The target was the PINc domain of human exosome complex exonuclease RRP44.

Target sequence: HYLLPDTNVLLHQIDVLEDPAIRNVIVLQTVLQEVRNRSAPVYKRIRDVTNNQEKHFYTFTNEHHRETYVEQEQGENANDRNDRAIRVAAKWYNEHLKKMSADNQLQVIFITNDRRNKE

Starting minibinder sequence: SRREIRALLERAKELFAEAKEELEENGADEEDFELAEDFERDALQHLRYAIRHPEEFIDNFAEKFEASIKSDVRWIVSQ

A model of the two together, with the target as the first chain:
């Protein structure tokens, strides 16, 4: 299983993600940027975990990738656009893993406290 | 747009060199220099991948990534 935490999970529960039992985490570029803007200490901890090869923490540059980049829509504020970018990237990643797995054993679990992101 | 990405790769080296010079002038410690080197390594690796696979990236990737590098540099120096 792969975990895909949102911004609030990283900001408030980074200690859980640092636990040696937690592996195979994907952190989206959109989420990383929000964390850096809100907490330099948490952001630096994420970078330290990503550099630990035993954790298998990966970053995905969804803002630069053709299939996951989203433009801000008319009437959409930056926070809502970022939430939509996260949903698009999570859906793409989950569908990409399903195409790569004949028995669908690989799953992406999106972790959020925000009910708007629980679709 | 492989040519633009290659030009950005060389530009990125210059931007990070300028950041390290500013860190030195400010009397920054070794942790700050290590942070700058981590960012540079990540940026150059990403650009090298983009040179090999330009079709995977948005049309204005070089412009957006350069803006991202400038934002990274300003953040690093401010730490």
């Amino acid at each position: 299983h792969y975990l895909l935490p949102d911004t609030n999970v990283l900001l408030h529960q980074i200690d859980v993600l640092e636990d040696p039992a937690i592996r195979n985490v994907i952190v989206l570029q959109t989420v990383l940027q929000e964390v850096r803007n809100r907490s330099a200490p948490v952001y630096k901890r994420i970078r330290d975990v990503t550099n630990n090869q035993e954790k298998h923490f990966y970053t995905f540059t969804n803002e630069h990738h053709r299939e996951t980049y989203v433009e801000q829509e008319q009437g959409e504020n930056a926070n809502d656009r970022n939430d939509r970018a996260i949903r698009v990237a999570a859906k793409w990643y989950n569908e990409h893993l399903k195409k790569m797995s004949a028995d669908n054993q690989l799953q992406v679990i999106f972790i959020t406290n925000d009910r708007r992101n629980k679709e | 747009s492989r040519r633009e990405i290659r030009a950005l790769l060389e530009r990125a080296k210059e931007l990070f060199a300028e950041a390290k010079e500013e860190l030195e002038e400010n009397g920054a410690d070794e942790e700050d220099f290590e942070l700058a080197e981590d960012f540079e390594r990540d940026a150059l690796q990403h650009l090298r991948y983009a040179i090999r696979h330009p079709e995977e990236f948005i049309d204005n990737f070089a412009e957006k990534f350069e803006a991202s590098i400038k934002s990274d540099v300003r953040w690093i120096v401010s730490q």

The structures and binding effects described here were predicted by a model, and experiments might show otherwise.

## Mutant 1

Swapping p.Glu55Gln and p.Trp75Leu into the starting design gave a far poorer predicted binder. Binder Glu55, in a loop, had made a backbone hydrogen bond to target Arg66, while Trp75, on binder helix 3, had lain against target Arg36, Ala40, Tyr43 and Lys44. The mutant could not be placed reliably on the target. Losing the broad indole ring was a plausible cause, though the swaps were not separated. The starting design remained the incumbent.

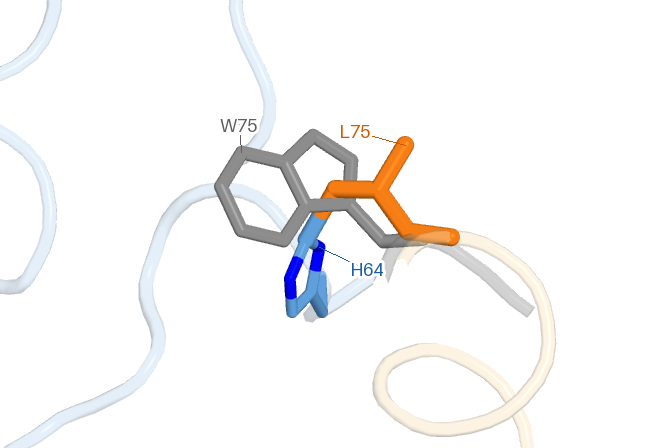
The p.Trp75Leu swap and target His64, with the old binder overlaid on the new pose (old side chain gray, new one orange, target blue). The close-ups each come from a single predicted structure, whose polar contacts are dashed; the text follows the consensus of the predictions, so the two can differ.

## Mutant 2

With the loop swaps p.Phe57Met and p.Ile58Val, the modelled interaction got stronger. Binder position 57 stopped packing against target His64 but kept its backbone hydrogen bond to target Arg66. Valine, like isoleucine before it, paired its backbone with target His64 and touched both that residue and target Tyr69. These main-chain bonds apparently did not need the bulkier side chains. Both swaps were carried forward.

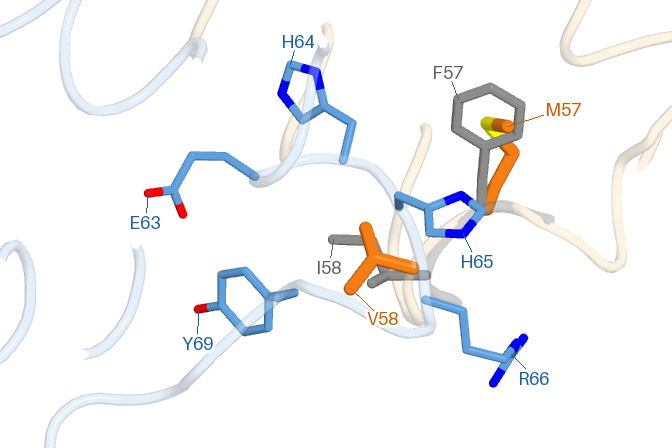
The p.Phe57Met and p.Ile58Val swaps beside target His64, Arg66 and Tyr69.

## Mutant 3

The single swap p.Ile76Val made a slightly better predicted binder. It removed a methyl group from binder helix 3, but neither residue touched the target consistently, so the contacts did not explain the gain. This mutant became the incumbent.

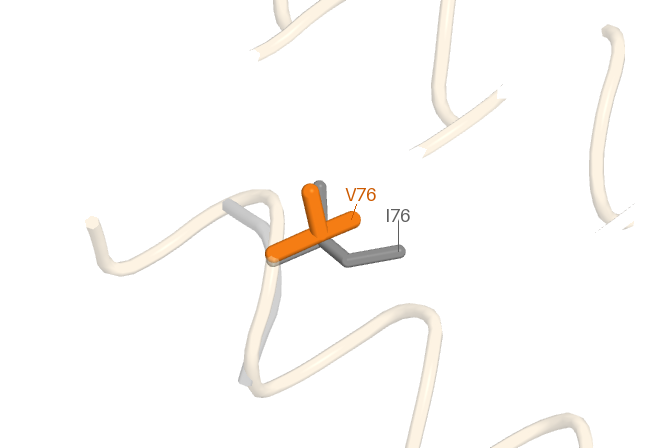
The p.Ile76Val swap, with no target residue near enough to draw.

## Mutant 4

After p.Phe65Thr, the modelled interaction was weaker. This position on binder helix 3 still met target His64, which even gained hydrogen bonds from binder His46 and Ser68, although binder Glu56 lost a backbone bond to target His65. Small, polar threonine probably covered the histidine ring less well than phenylalanine had. The incumbent stayed.

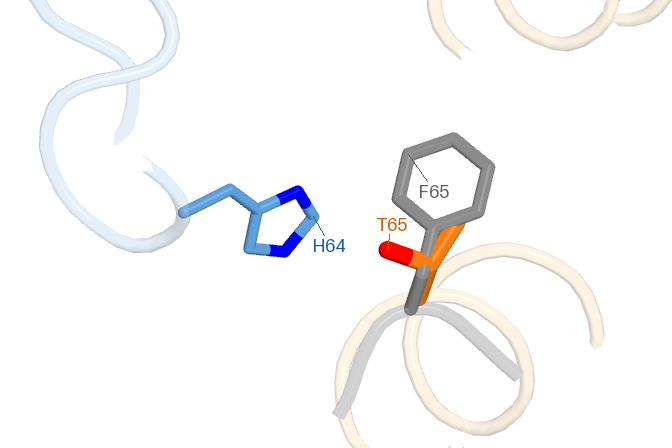
The p.Phe65Thr swap next to target His64.

## Mutant 5

Introducing p.Val58Tyr produced a poorer predicted binder. The tyrosine spread over target His64, His65, Arg66 and Tyr69 and hydrogen-bonded to the backbone of target Glu63, but valine's main-chain pairing with target His64 disappeared. Contacts along binder helix 2 also shifted. The large ring seemed to push the loop out of register, and valine was retained.

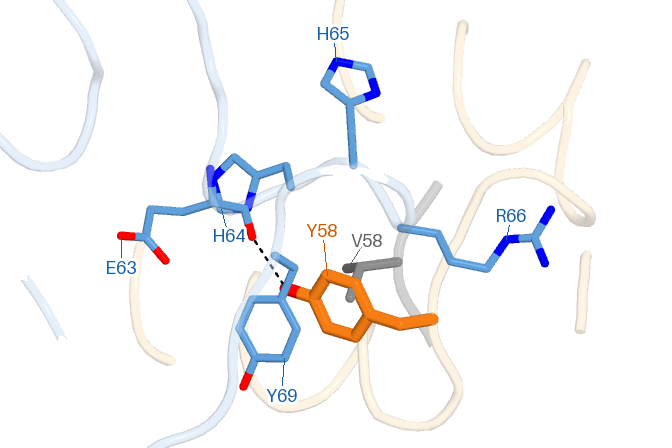
The p.Val58Tyr swap among target Glu63, His64, His65, Arg66 and Tyr69.

## Mutant 6

Together, p.Asp38Trp and p.Asp59Glu weakened the modelled interaction. On binder helix 2, tryptophan leaned on target Arg47 and hydrogen-bonded to target Asn51, both of which aspartate had only grazed. However, binder Phe39 and Asp42 lost their hold on that arginine. In the binder loop, the longer Glu59 failed to keep aspartate's salt bridge to target Arg66. Either disruption could have been responsible, and neither swap was kept.

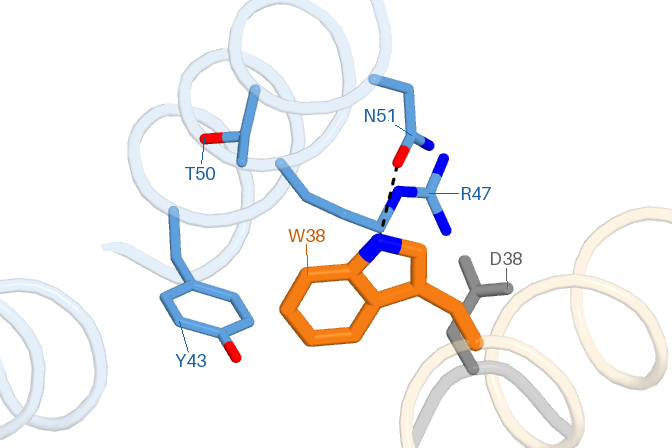
The p.Asp38Trp swap near target Tyr43, Arg47 and Asn51.

## Mutant 7

The mutant combining p.Phe39Leu, p.Val58Ile and p.Trp75Phe was a poorer predicted binder. Binder Leu39 hardly reached target Tyr43 and Arg47, where phenylalanine had rested, and binder Phe75 lacked tryptophan's contact with target Lys44. Isoleucine reproduced valine's loop contacts. Reduced coverage of the target's helical face was a likely explanation, though no swap was isolated. The incumbent stood.

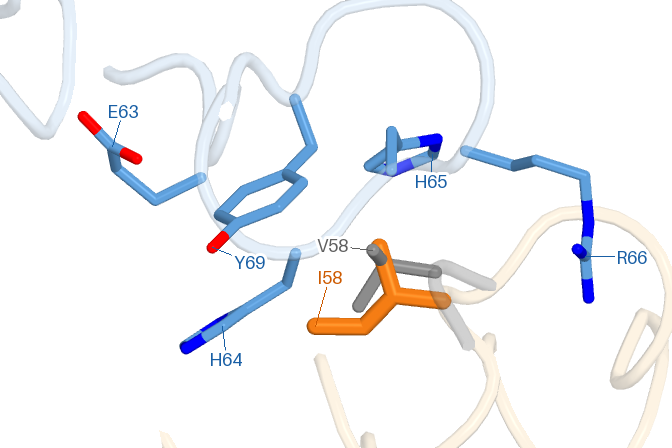
The p.Val58Ile swap with target His64, Arg66 and Tyr69.

## Mutant 8

With p.Met57Val, p.Ser68Thr and p.Ser71Asp, the modelled interaction grew slightly stronger. Valine preserved the backbone bond to target Arg66. On binder helix 3, Thr68 packed against and hydrogen-bonded to target His64, which serine had only brushed, while binder Asp71 gave up serine's hydrogen bond to target Arg36. Threonine's extra methyl may have helped seat its hydroxyl, but the gain belonged to the set. All three swaps entered the incumbent.

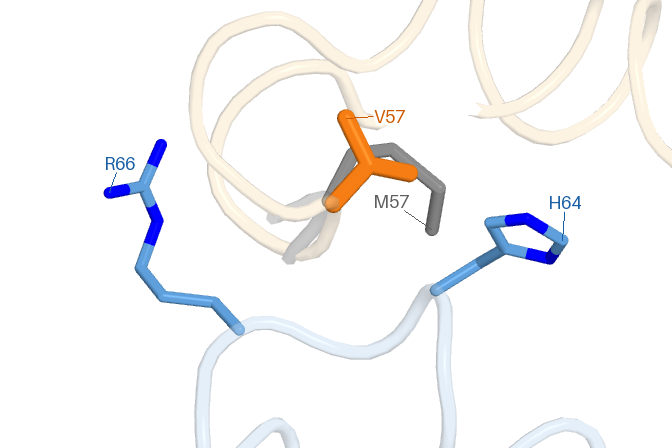
The p.Met57Val swap beside target His64 and Arg66.

## Mutant 9

Pairing p.Leu35Met with p.Val57Phe yielded a poorer predicted binder. Position 35 on binder helix 2 moved from target Arg47 to target Lys44. Phenylalanine kept the loop's backbone bond and added packing against target His64 and His65, but binder His46 and Thr68 lost their contacts with target His64. The ring may have competed with them for that histidine. Both swaps were dropped.

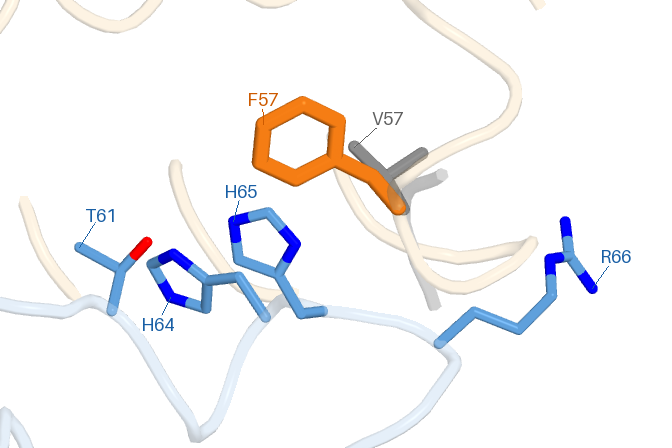
The p.Val57Phe swap with target Thr61, His64, His65 and Arg66.

## Mutant 10

The swaps p.Phe39Gln and p.Phe61Ser probably weakened the modelled interaction. Binder Gln39 hydrogen-bonded to target Arg36 and Tyr43 and still lay against the tyrosine, but no longer against target Arg47. On binder helix 3, Ser61 lost phenylalanine's contact with target His64, as did binder His46 on helix 2. New polar bonds perhaps failed to repay the lost aromatic surface. The incumbent was unchanged.

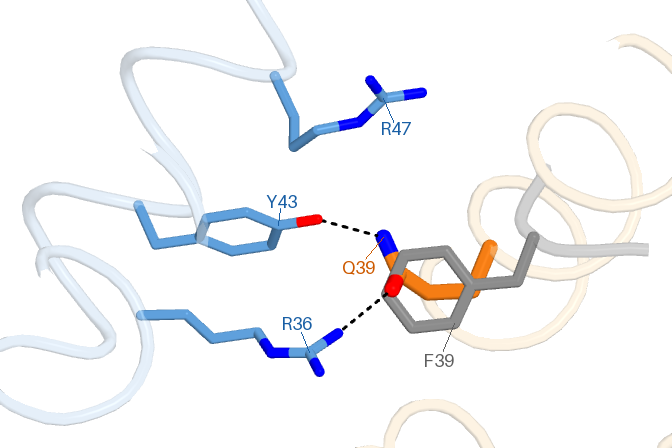
The p.Phe39Gln swap near target Arg36, Tyr43 and Arg47.

## Mutant 11

Combining p.Val57Phe with p.Asp72His made the modelled interaction far weaker. Binder Phe57 again reached target His64 and His65 as binder His46 left the former. On binder helix 3, His72 touched target Tyr43 and replaced aspartate's salt bridge to target Arg36 with a hydrogen bond, while binder Phe39 came away from target Tyr43 and Arg47. Losing the charge pair plausibly compounded the cost of the loop ring. Neither swap survived.

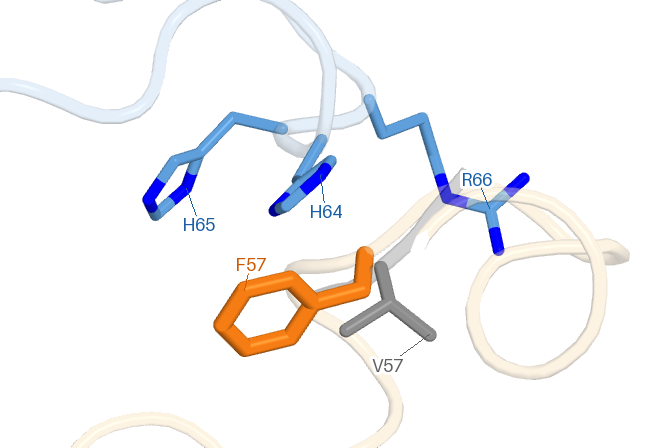
The p.Val57Phe swap alongside target His64, His65 and Arg66.

## Mutant 12

Carrying p.Phe61Lys and p.Thr68Gln, this mutant was a much poorer predicted binder. Lysine found no lasting contact where phenylalanine had met target His64. Glutamine still touched that histidine, but the longer side chain hydrogen-bonded to target Gln29 instead. Both changes eroded the binder's fit around target His64, which may have accounted for the decline. The incumbent was kept.

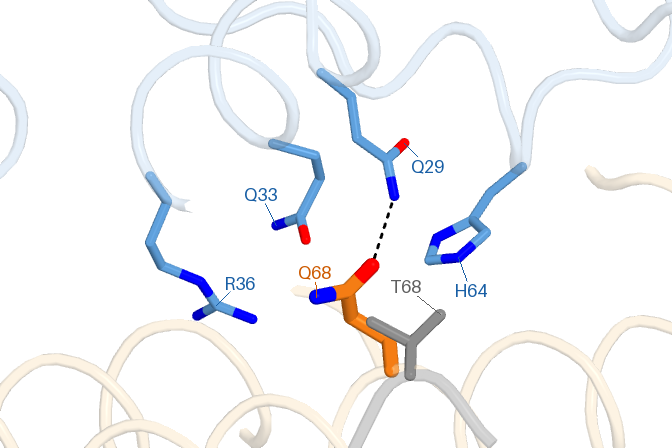
The p.Thr68Gln swap among target Gln29, Gln33, Arg36 and His64.

## Mutant 13

On its own, p.Val57Tyr weakened the modelled interaction. The backbone bond to target Arg66 persisted and the ring settled against target His64, but binder His46 and Thr68 stopped packing there. This isolated swap echoed mutants 9 and 11, supporting the inference that an aromatic ring at binder position 57 displaced more useful partners. Valine stayed.

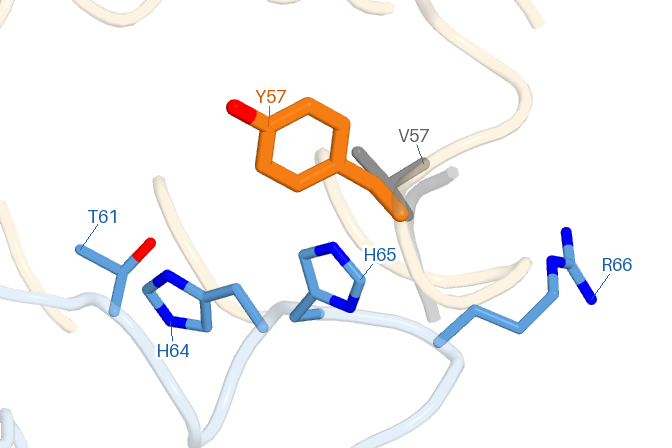
The p.Val57Tyr swap near target Thr61, His64, His65 and Arg66.

## Mutant 14

The loop swap p.Glu56Asp left the modelled interaction about as strong as before. Both residues bonded backbone to backbone with target Arg66, so shortening the side chain while keeping its charge presumably mattered little. The swap was not adopted.

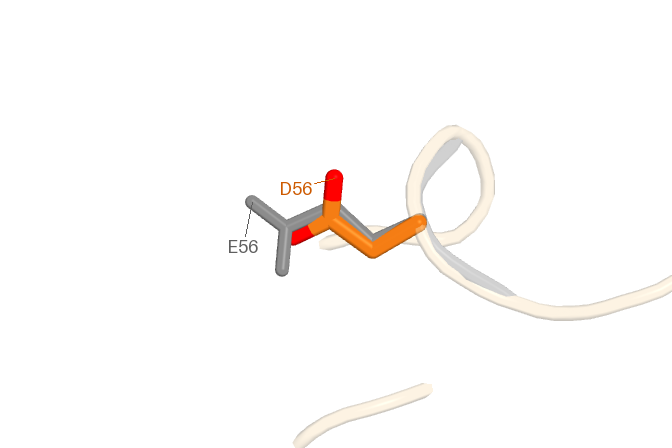
The p.Glu56Asp swap, with no target residue close enough to show.

## Mutant 15

With p.Glu34Gln, p.Leu35Phe and p.His46Leu, all on binder helix 2, predicted binding was essentially unchanged. Glutamine skimmed target Arg47 from a position that had lacked steady contact, and phenylalanine extended leucine's packing on that arginine to target Lys44. Binder position 46 traded target Thr61 and His64 for target Phe110. Binder Asp38 took over from binder Phe39 and Asp42 at target Arg47, so gains and losses may have cancelled. The incumbent remained.

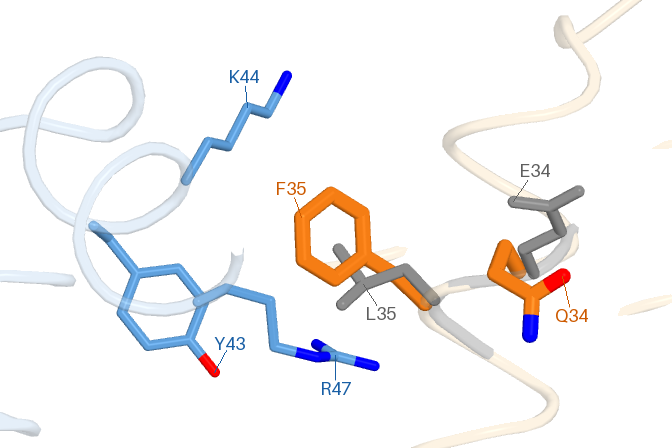
The p.Leu35Phe and p.Glu34Gln swaps by target Tyr43, Lys44 and Arg47, with the old binder overlaid on the new pose.

## Mutant 16

The pair p.Val58Asn and p.Phe65Gln gave a far weaker modelled interaction. Asparagine kept the main-chain pairing with target His64 and added bonds to the backbone of target Glu63 and Arg66, but lost valine's packing against target His65 and Tyr69. Glutamine stayed against target His64 and hydrogen-bonded to it. Amides are costly to strip of water, which may explain why extra bonds did not make up for nonpolar contact. Both swaps were discarded.

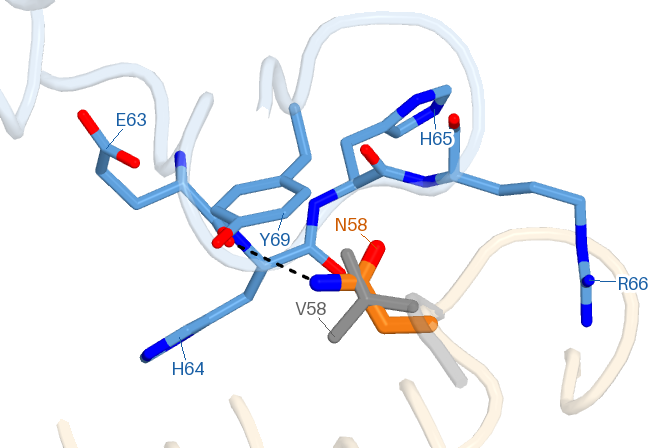
The p.Val58Asn swap among target Glu63, His64, His65, Arg66 and Tyr69.

## Mutant 17

After p.His46Leu, p.Phe65Ile and p.Ser78Gly, the modelled interaction held roughly level. Binder Leu46 kept histidine's contacts with target Thr61 and His64 and added target Ile111. Binder Ile65 still met target His64, and binder position 78 had no stable contact before or after. Set against mutant 4, this suggested that position 65 needed nonpolar bulk more than a ring. The incumbent was not replaced.

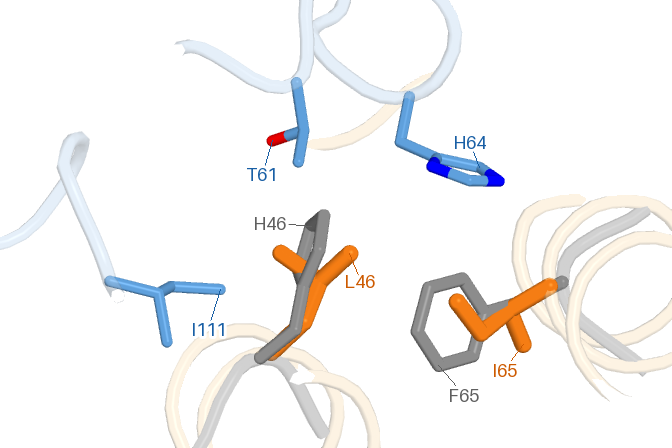
The p.His46Leu and p.Phe65Ile swaps by target Thr61, His64 and Ile111, with the old binder overlaid on the new pose.

## What the predictions favored

The best design overall was mutant 8, which differed from the start by p.Phe57Val, p.Ile58Val, p.Ser68Thr, p.Ser71Asp and p.Ile76Val. It was a far better predicted binder than the starting design, with an interface modelled at moderate confidence.

Final sequence: SRREIRALLERAKELFAEAKEELEENGADEEDFELAEDFERDALQHLRYAIRHPEEVVDNFAEKFEATIKDDVRWVVSQ

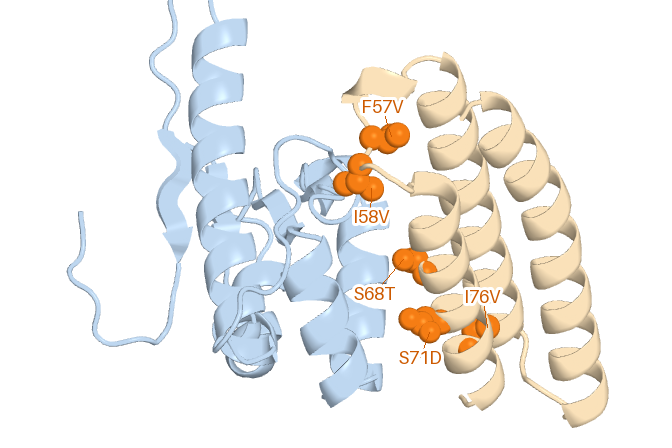
The whole final complex, with the target pale blue, the binder pale orange and the side chains that differ from the start as orange spheres.

At the target's loop, the predictions favored a binder whose residues 55 to 58 made backbone hydrogen bonds to target His64 and Arg66, with compact, nonpolar valines at binder positions 57 and 58. Around target His64, the preferred binder arrangement was phenylalanine at 61, a sizeable hydrophobic residue at 65, threonine's methyl and hydroxyl at 68, and histidine or leucine at 46.

On the target's helical face, they favored broad aromatic side chains, binder Phe39 and Trp75. The best design also matched binder Asp42, Asp59 and Asp72 to target Arg47, Arg66 and Arg36, respectively, although the first pair appeared replaceable. Many of these preferences were inferred from combined swaps.

The clearest things to avoid were tyrosine at binder position 57 or 58 and threonine at 65, each tested alone. More tentatively, the predictions disfavored shrinking the interface aromatics, breaking the salt bridges to target Arg36 and Arg66, and trading nonpolar packing for extra hydrogen bonds.